Engineer: The target is a DUF5615 domain-containing protein from Halobacteria.

Target sequence: MRVLADEHIPPAYVSALRGEGHDIVTVGDEIALGAEDTTLLAYARETDRVILSEDTDFRGADPERKVGDHPGVLACDTAATPGEIATAVRRIEAFADGLMGTVFFVPGNWL

Starting minibinder: SRPLSNEEQKRINSLLAEVMDTIERAAEENPGLSGEEIVELIKKKMGGKIESFVKNASPAVAEQFMRLFDRIMKKLLQ

Folding the sequences together gives this model.
Amino acid sequence: MRVLADEHIPPAYVSALRGEGHDIVTVGDEIALGAEDTTLLAYARETDRVILSEDTDFRGADPERKVGDHPGVLACDTAATPGEIATAVRRIEAFADGLMGTVFFVPGNWL
Amino acid sequence: SRPLSNEEQKRINSLLAEVMDTIERAAEENPGLSGEEIVELIKKKMGGKIESFVKNASPAVAEQFMRLFDRIMKKLLQ
Repeated sequence: MRVLADEHIPPAYVSALRGEGHDIVTVGDEIALGAEDTTLLAYARETDRVILSEDTDFRGADPERKVGDHPGVLACDTAATPGEIATAVRRIEAFADGLMGTVFFVPGNWL
Repeated sequence: SRPLSNEEQKRINSLLAEVMDTIERAAEENPGLSGEEIVELIKKKMGGKIESFVKNASPAVAEQFMRLFDRIMKKLLQ
């Protein structure tokens, strides 16, 4: 899965997801640290990356855009273990060619 | 069109996760079933629950769920 992780995602999560073969770009690599949500949304759309974030809907960052106008969001519970996040994302990858406009809560119901 | 709330998204997540759990259990309990046979079993086991969810949901919620559900069913048929 091609993912854009926001700056608040624990590095251990990024490492666990990369270890399973996911293509992760983090804020700071391609986007300035502290970038607004509208910038993250624009980059995610341009690069066709699912957003990994603690933020669930990004609608507040661009109130003129509909929630479904994004390539997908993995709304992360950072109290979870890296293994729990990796398990949830692996199960969600079953829909890999169709996350557009969807918010998935990880690990949520996916363990 | 109206954006989906977090609660609406959670309801979609919950039902999709149940579909996936049912697929996995069906495959474990019935080794050797084809994808087509699993699709029919999911329709039998979950069809009523899915119909009720879609009937009682807003058009936007129903459409989002059905789009994702159809993708899972298509992957089973590949």

Analyst: All structures and outcomes here come from computation, not from experiment.

Engineer: Say we engineer Arg71 to Thr into the binder. Gain, loss, or no real change in binding?

Analyst: A predicted gain, so this becomes the incumbent, the design that further mutations build on. In helix 3, arginine hydrogen-bonds to the backbone of target Gly98, whereas threonine rests against target Phe95. Binder Leu16 also reaches that ring, and binder Gln9 gains hydrogen bonds to the target's backbone. The shorter side chain may let the helices settle closer.

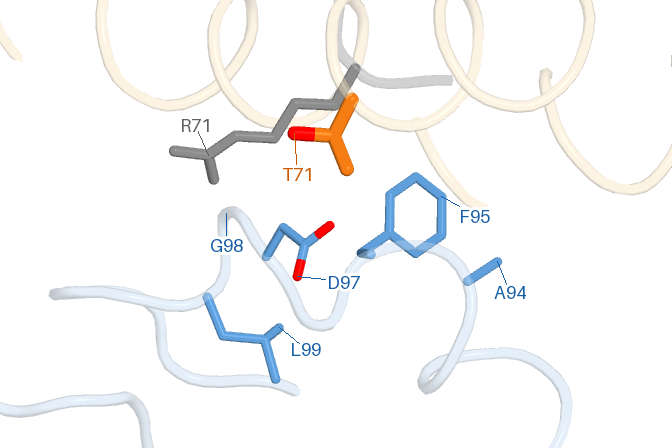
Arg71 to Thr, with the old side chain gray, the new one orange, and target residues, including Phe95 and Gly98, blue. Each close-up shows one of several predicted models, with close polar atoms joined by dashes; a bond that most other predictions lack is treated as absent in the text.

Engineer: With Ser1 to Tyr, Leu16 to Phe and Glu24 to Gln, would you call the binder stronger or weaker?

Analyst: Much weaker, by prediction. Tyr1 finds target Val67, but in helix 1, Phe16 loses leucine's contact with target Phe104, and neutral Gln24 gives up the salt bridge to target Arg91. Either loss could matter.

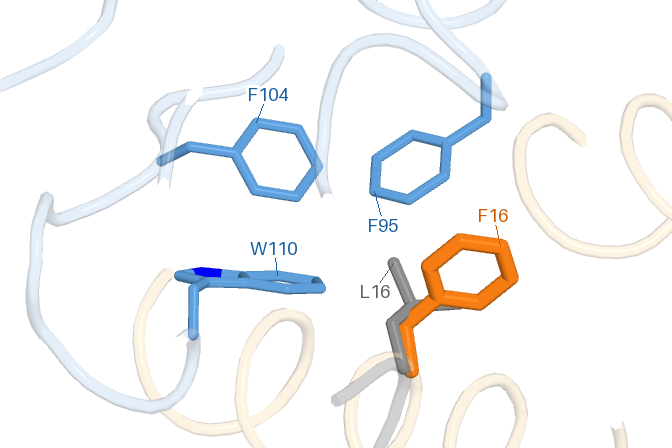
Leu16 to Phe beside target Phe95, Phe104 and Trp110.

Engineer: Do Leu16 to Val and Arg67 to Met make the binder stickier?

Analyst: No, less sticky in the model. Valine still touches target Trp110 but seems too short for Phe95 and Phe104. In helix 3, methionine cannot replace arginine's hydrogen bonds to the backbone of target Gly98 and Met100.

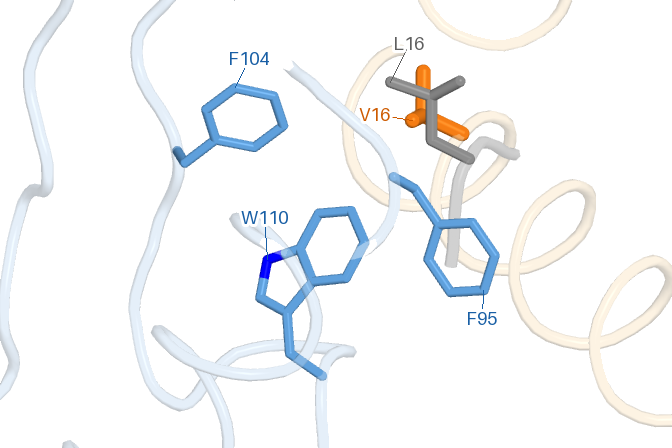
Leu16 to Val with target Phe95, Phe104 and Trp110.

Engineer: Can a variant with Ala17 to Trp and Leu68 to Gln out-bind the incumbent?

Analyst: No, it is predicted to fall far short, with no reliable placement on the target. In the incumbent, Ala17 lies against target Asn109 and Trp110, while Leu68 nestles among target Phe95, Leu99 and Phe104. Bulk at the first site or polarity at the second could be responsible.

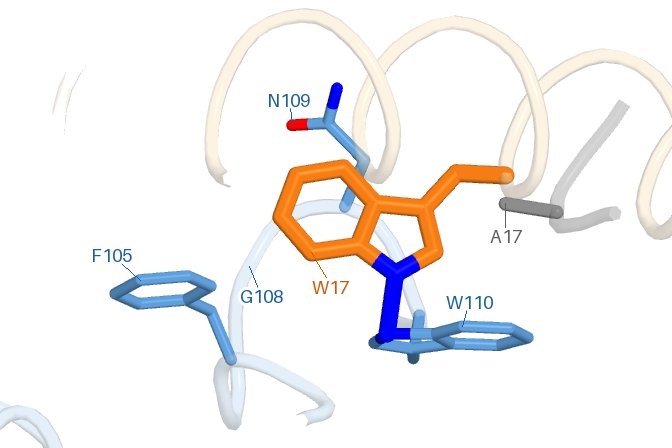
Ala17 to Trp near target Asn109 and Trp110.

Engineer: What happens when the binder carries Asp21 to Ala and Glu24 to Lys?

Analyst: Binding is expected to deteriorate. These helix 1 acids form salt bridges with target Arg91, and neither replacement keeps a lasting contact. Lysine also puts a like charge near that arginine, which may add to the cost.

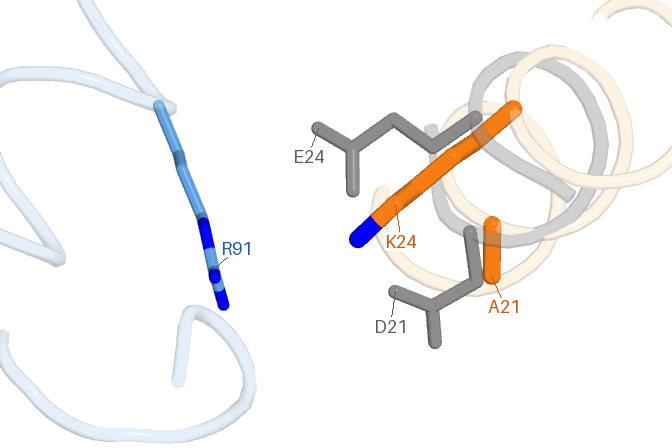
Asp21 to Ala and Glu24 to Lys with target Arg91.

Engineer: Say we introduce Leu16 to Ala and Leu68 to Ile. Gain, loss, or no real change?

Analyst: A large predicted loss. Ala16 retains only target Trp110, and Ile68 loses target Phe95, Gly98 and Leu99. Binder Arg67 also sheds its bonds to the target's backbone. Isoleucine is as greasy as leucine, so reach and shape probably matter in this hydrophobic patch.

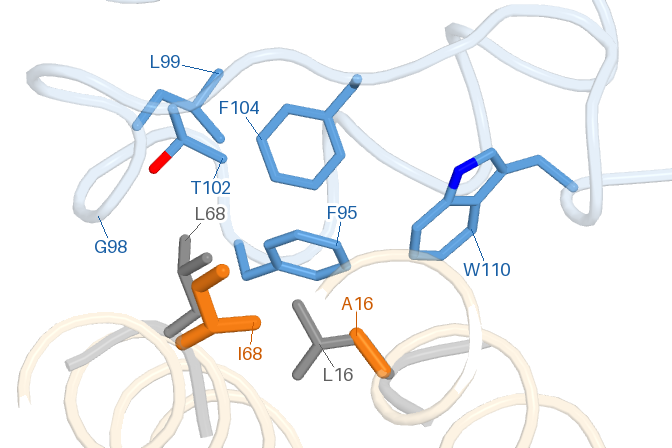
Leu16 to Ala and Leu68 to Ile amid target Phe95, Leu99, Phe104 and Trp110.

Engineer: Would Asn13 to Met with Ala17 to Met give a stronger or weaker binder?

Analyst: Far weaker, the prediction says, and no dependable complex emerges. Asn13, in helix 1, hydrogen-bonds to target Trp110 and to the strand backbone at target Val103 and Phe105. Methionine cannot mimic that amide, and Met17 may crowd its site, but the effects are not separated.

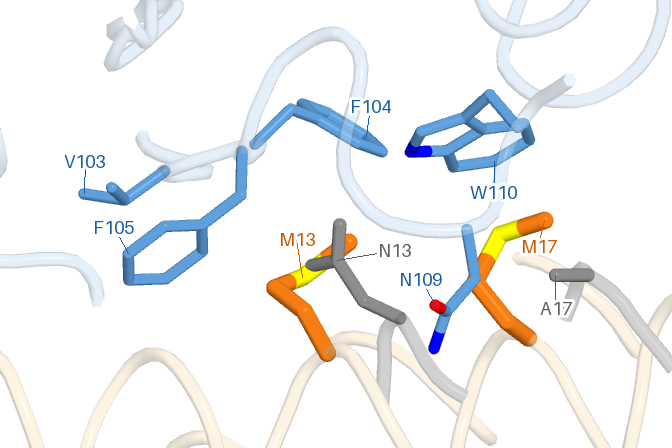
Asn13 to Met and Ala17 to Met with target Val103, Phe105 and Trp110.

Engineer: Do Asn13 to Val, Ala17 to Met and Leu68 to Gln make it stickier?

Analyst: No, far less sticky as modelled, and too uncertainly placed to read contacts. This step removes a hydrogen-bonding amide, enlarges a small residue and makes a hydrophobic one polar, so no single mutation takes the blame.

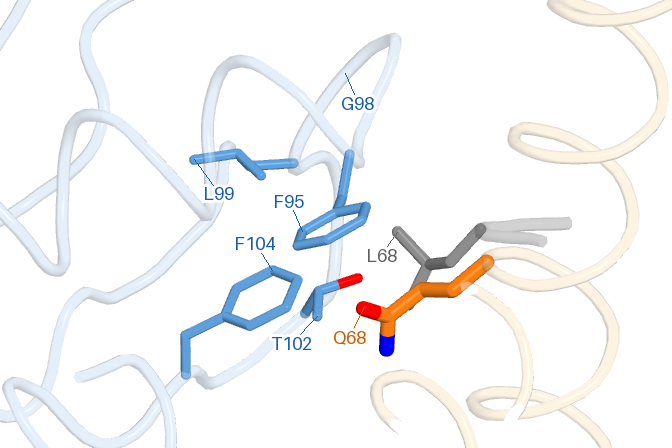
Leu68 to Gln among target Phe95, Leu99 and Phe104.

Engineer: Can Leu68 to Asn alone out-bind the incumbent?

Analyst: No, its computed binding falls far short. Asparagine bonds to the backbone of target Val103 but leaves target Phe95, Gly98 and Leu99, and the binder shifts. A new hydrogen bond apparently cannot repay the loss of leucine's hydrophobic packing.

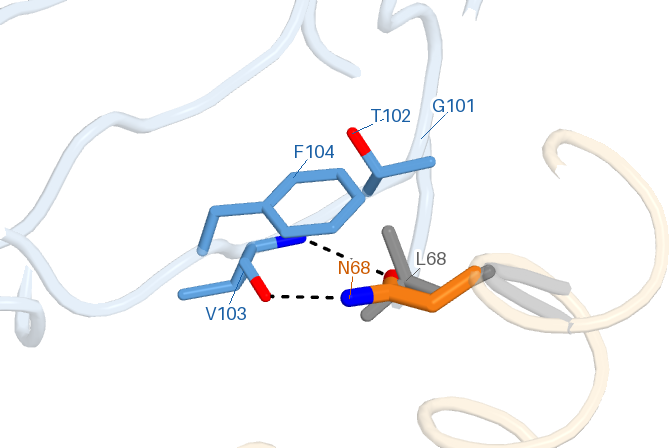
Leu68 to Asn by target Thr102, Val103 and Phe104, with the old binder laid onto the new pose.

Engineer: What happens with Arg2 to Ser, Phe69 to Tyr and Thr71 to Arg?

Analyst: Predicted binding deteriorates. Binder positions 2 and 69 have no stable target contact before or after. The restored Arg71 forms a salt bridge with target Asp97 but gives up threonine's packing on target Phe95. That fits the first step, although the other mutations may contribute.

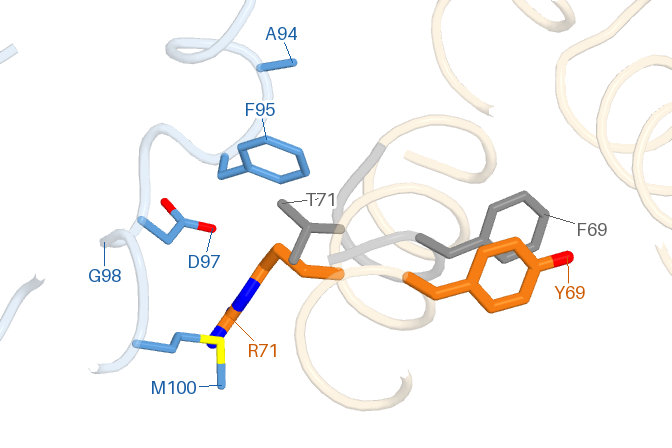
Thr71 to Arg and Phe69 to Tyr with target Phe95 and Asp97.

Engineer: Say we make Ala17 to Trp by itself. Gain, loss, or no real change?

Analyst: A loss in the model. Tryptophan keeps the packing on target Asn109 and Trp110 and bonds to the former's backbone, but binder Asp21 loses its salt bridge to target Arg91, perhaps through crowding. The larger drop when it came with Gln68 suggests that glutamine did harm of its own.

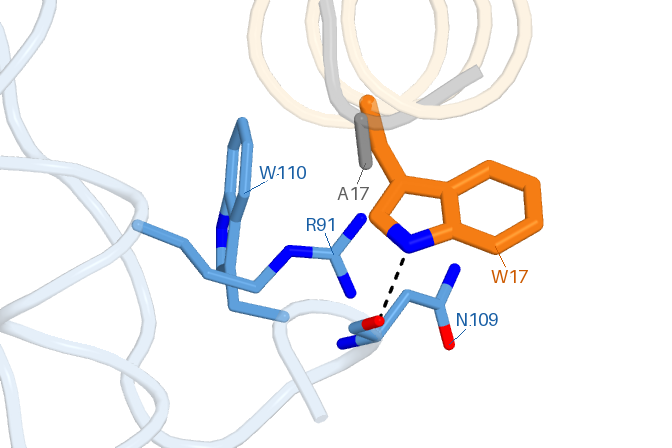
Ala17 to Trp with target Arg91, Asn109 and Trp110.

Engineer: If Asn13 to Ile were made, would the binder be stronger or weaker?

Analyst: Neither; predicted binding is comparable, and the incumbent stays. Isoleucine forfeits asparagine's hydrogen bonds but lies against target Phe104, Asn109 and Trp110. The binder repositions and its Asn6 bonds to target Asn109, which may compensate.

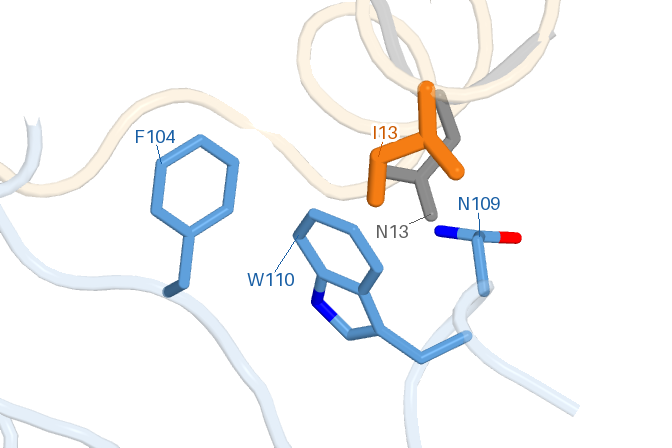
Asn13 to Ile by target Phe104, Asn109 and Trp110, with the old binder overlaid on the new pose.

Engineer: Do Met20 to Phe, Arg67 to Lys and Leu68 to Asn make it stickier?

Analyst: No, it is expected to be far less sticky, and it finds no convincing bound arrangement. Asn68 was already very costly alone. That obscures any effect of altering Met20, which leans on target Phe95, or Arg67, which bonds to the target's backbone.

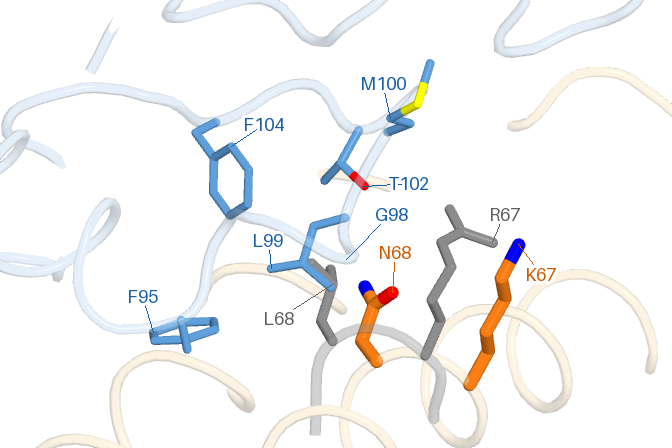
Leu68 to Asn and Arg67 to Lys with target Phe95, Gly98, Met100 and Phe104.

Engineer: Can the Arg2 to Asn variant out-bind the incumbent?

Analyst: No, it ties in the prediction and is not kept. Neither residue in this binder loop holds on to the target, and the hydrogen-bond changes elsewhere may cancel out.

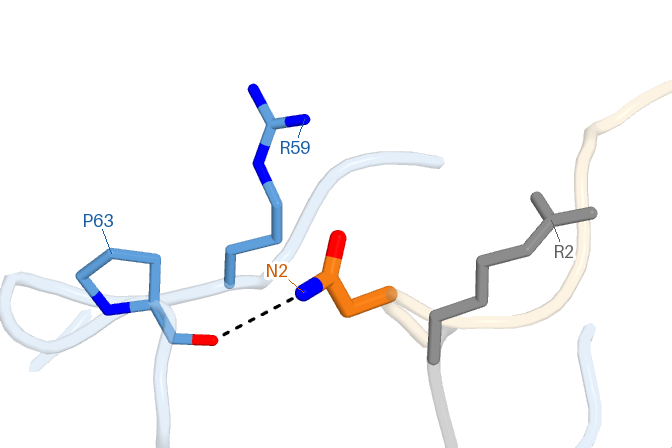
Arg2 to Asn with target Arg59 and Pro63, the old binder superimposed on the new pose.

Engineer: What happens when the binder carries Gln9 to Tyr and Lys10 to Arg?

Analyst: Modelled binding improves, and both helix 1 mutations join the incumbent. Tyr9 loses glutamine's bonds to the target's backbone but still covers target Thr102, Val103 and Phe105, a surface that may suit a broad ring. Arg10 stays on target Phe105 and adds a salt bridge to target Asp55. Either mutation could supply the gain.

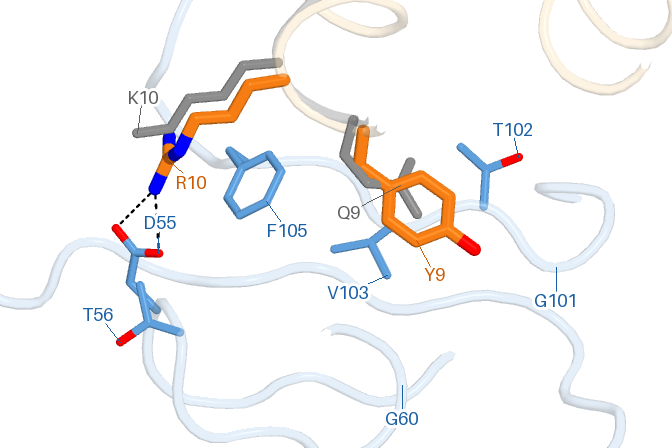
Gln9 to Tyr and Lys10 to Arg with target Asp55, Thr102, Val103 and Phe105.

Engineer: Say we put in Arg2 to His. Gain, loss, or no real change?

Analyst: A computed loss. Histidine only grazes target Val67, where arginine had no regular partner. Helix 3 loses contacts with target Met100 and gains others, but the contacts do not clearly explain the drop.

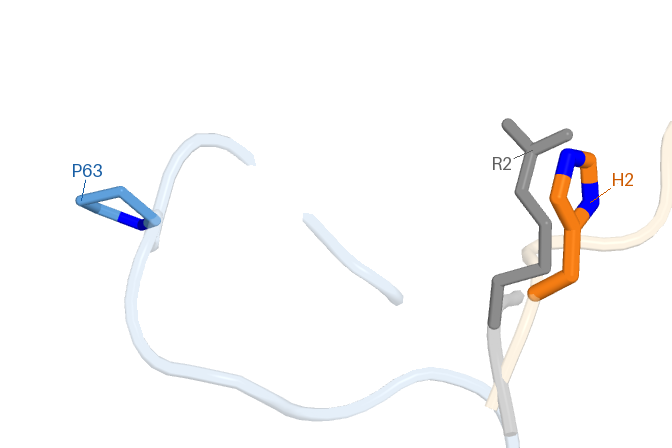
Arg2 to His near target Pro63.

Engineer: With Pro3 to Asp, Asp21 to Tyr and Ile72 to Met, is the result stronger or weaker?

Analyst: Stronger, as predicted, and all three are carried forward. Asp3 makes a backbone-to-backbone hydrogen bond with target Arg65, as binder Ser1 now does with target Val67, so removing proline may free this loop to pair up. Tyr21 trades the salt bridge with target Arg91 for bonds to the backbone of target Asn109 and Leu111. Met72, like isoleucine, sits on target Phe95. The credit cannot be divided.

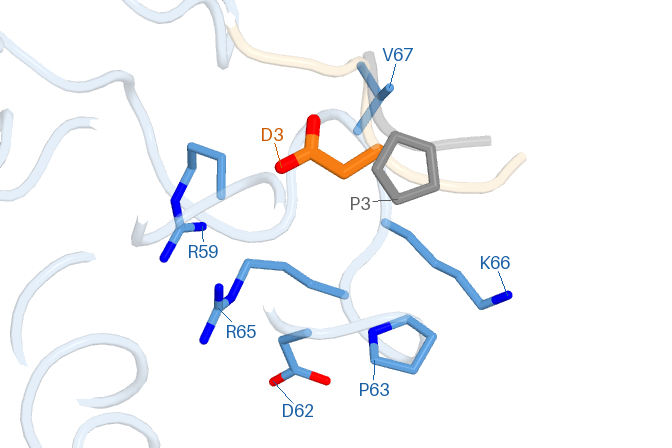
Pro3 to Asp alongside target Arg65, Lys66 and Val67.

Engineer: Do Ser14 to Gln, Leu68 to Ala and Lys75 to Asn make it stickier?

Analyst: No, much less sticky by prediction. Ala68 loses target Leu99, Met100 and Phe104, probably leaving a hollow. Further along helix 3, Asn75 bonds to the backbone of target Phe95 in place of lysine's bonds at target Glu93, Ala94 and Ala96. The binder's loop pairing also goes, while its residue 14 merely brushes target Asn109 either way.

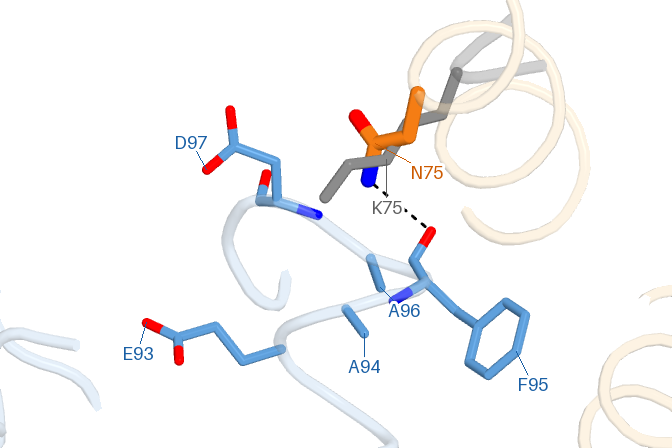
Lys75 to Asn with target Glu93, Ala94, Phe95 and Ala96.

Engineer: Can the Gln64 to Ile variant out-bind the incumbent?

Analyst: No, it is expected to fall short. Gln64, in helix 3, hydrogen-bonds to target Thr102 and the backbone of target Met100. Isoleucine's side chain cannot do that and only skims the surface, suggesting that this site prefers a polar partner.

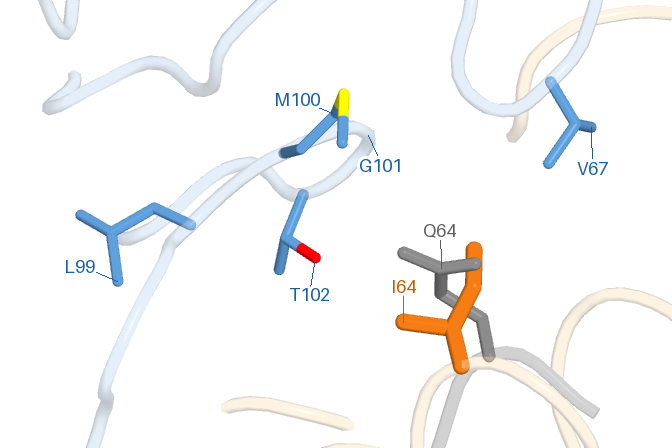
Gln64 to Ile near target Met100, Gly101 and Thr102.

Engineer: Which design comes out best overall?

Analyst: The one combining Pro3 to Asp, Gln9 to Tyr, Lys10 to Arg, Asp21 to Tyr, Arg71 to Thr and Ile72 to Met. It is predicted to bind far better than the start, with a confidently modelled interface.

Final sequence: SRDLSNEEYRRINSLLAEVMYTIERAAEENPGLSGEEIVELIKKKMGGKIESFVKNASPAVAEQFMRLFDTMMKKLLQ

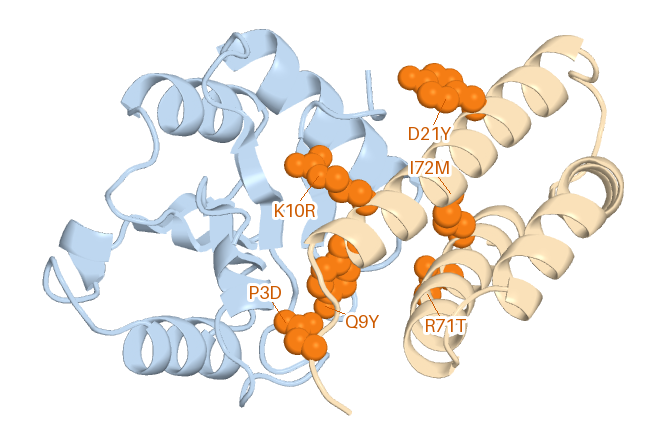
The final complex, with the target pale blue, the binder pale orange, and side chains that differ from the start as orange spheres.

Engineer: So what does this target want from a binder?

Analyst: The predictions favor well-fitted hydrophobic side chains against target Phe95, Leu99, Phe104 and Trp110. Binder Leu68 has the clearest case, since every variant replacing it fares far worse, though only asparagine is tested alone. Around it, the favored binder has Leu16, Met20 and Met72, a small Ala17 and a compact Thr71. Its Tyr9 and Arg10 cover target Phe105, although the salt bridge to target Asp55 does not persist in the final model.

At the edges, the predictions favor partners for the target's exposed backbone: binder Tyr21, Gln64, Lys75 and an N-terminal loop able to pair with it. Binder Asn13 serves that role too, though isoleucine ties in a shifted pose. An acid at binder position 24 keeps the salt bridge to target Arg91.

They disfavor shrinking or reshaping the binder's Leu16 and Leu68, making position 68 polar, adding bulk at 17, putting isoleucine at 64, or leaving target Arg91 without an acidic partner. Much of this rests on combined mutations, so it is firmest where a step changes just one residue.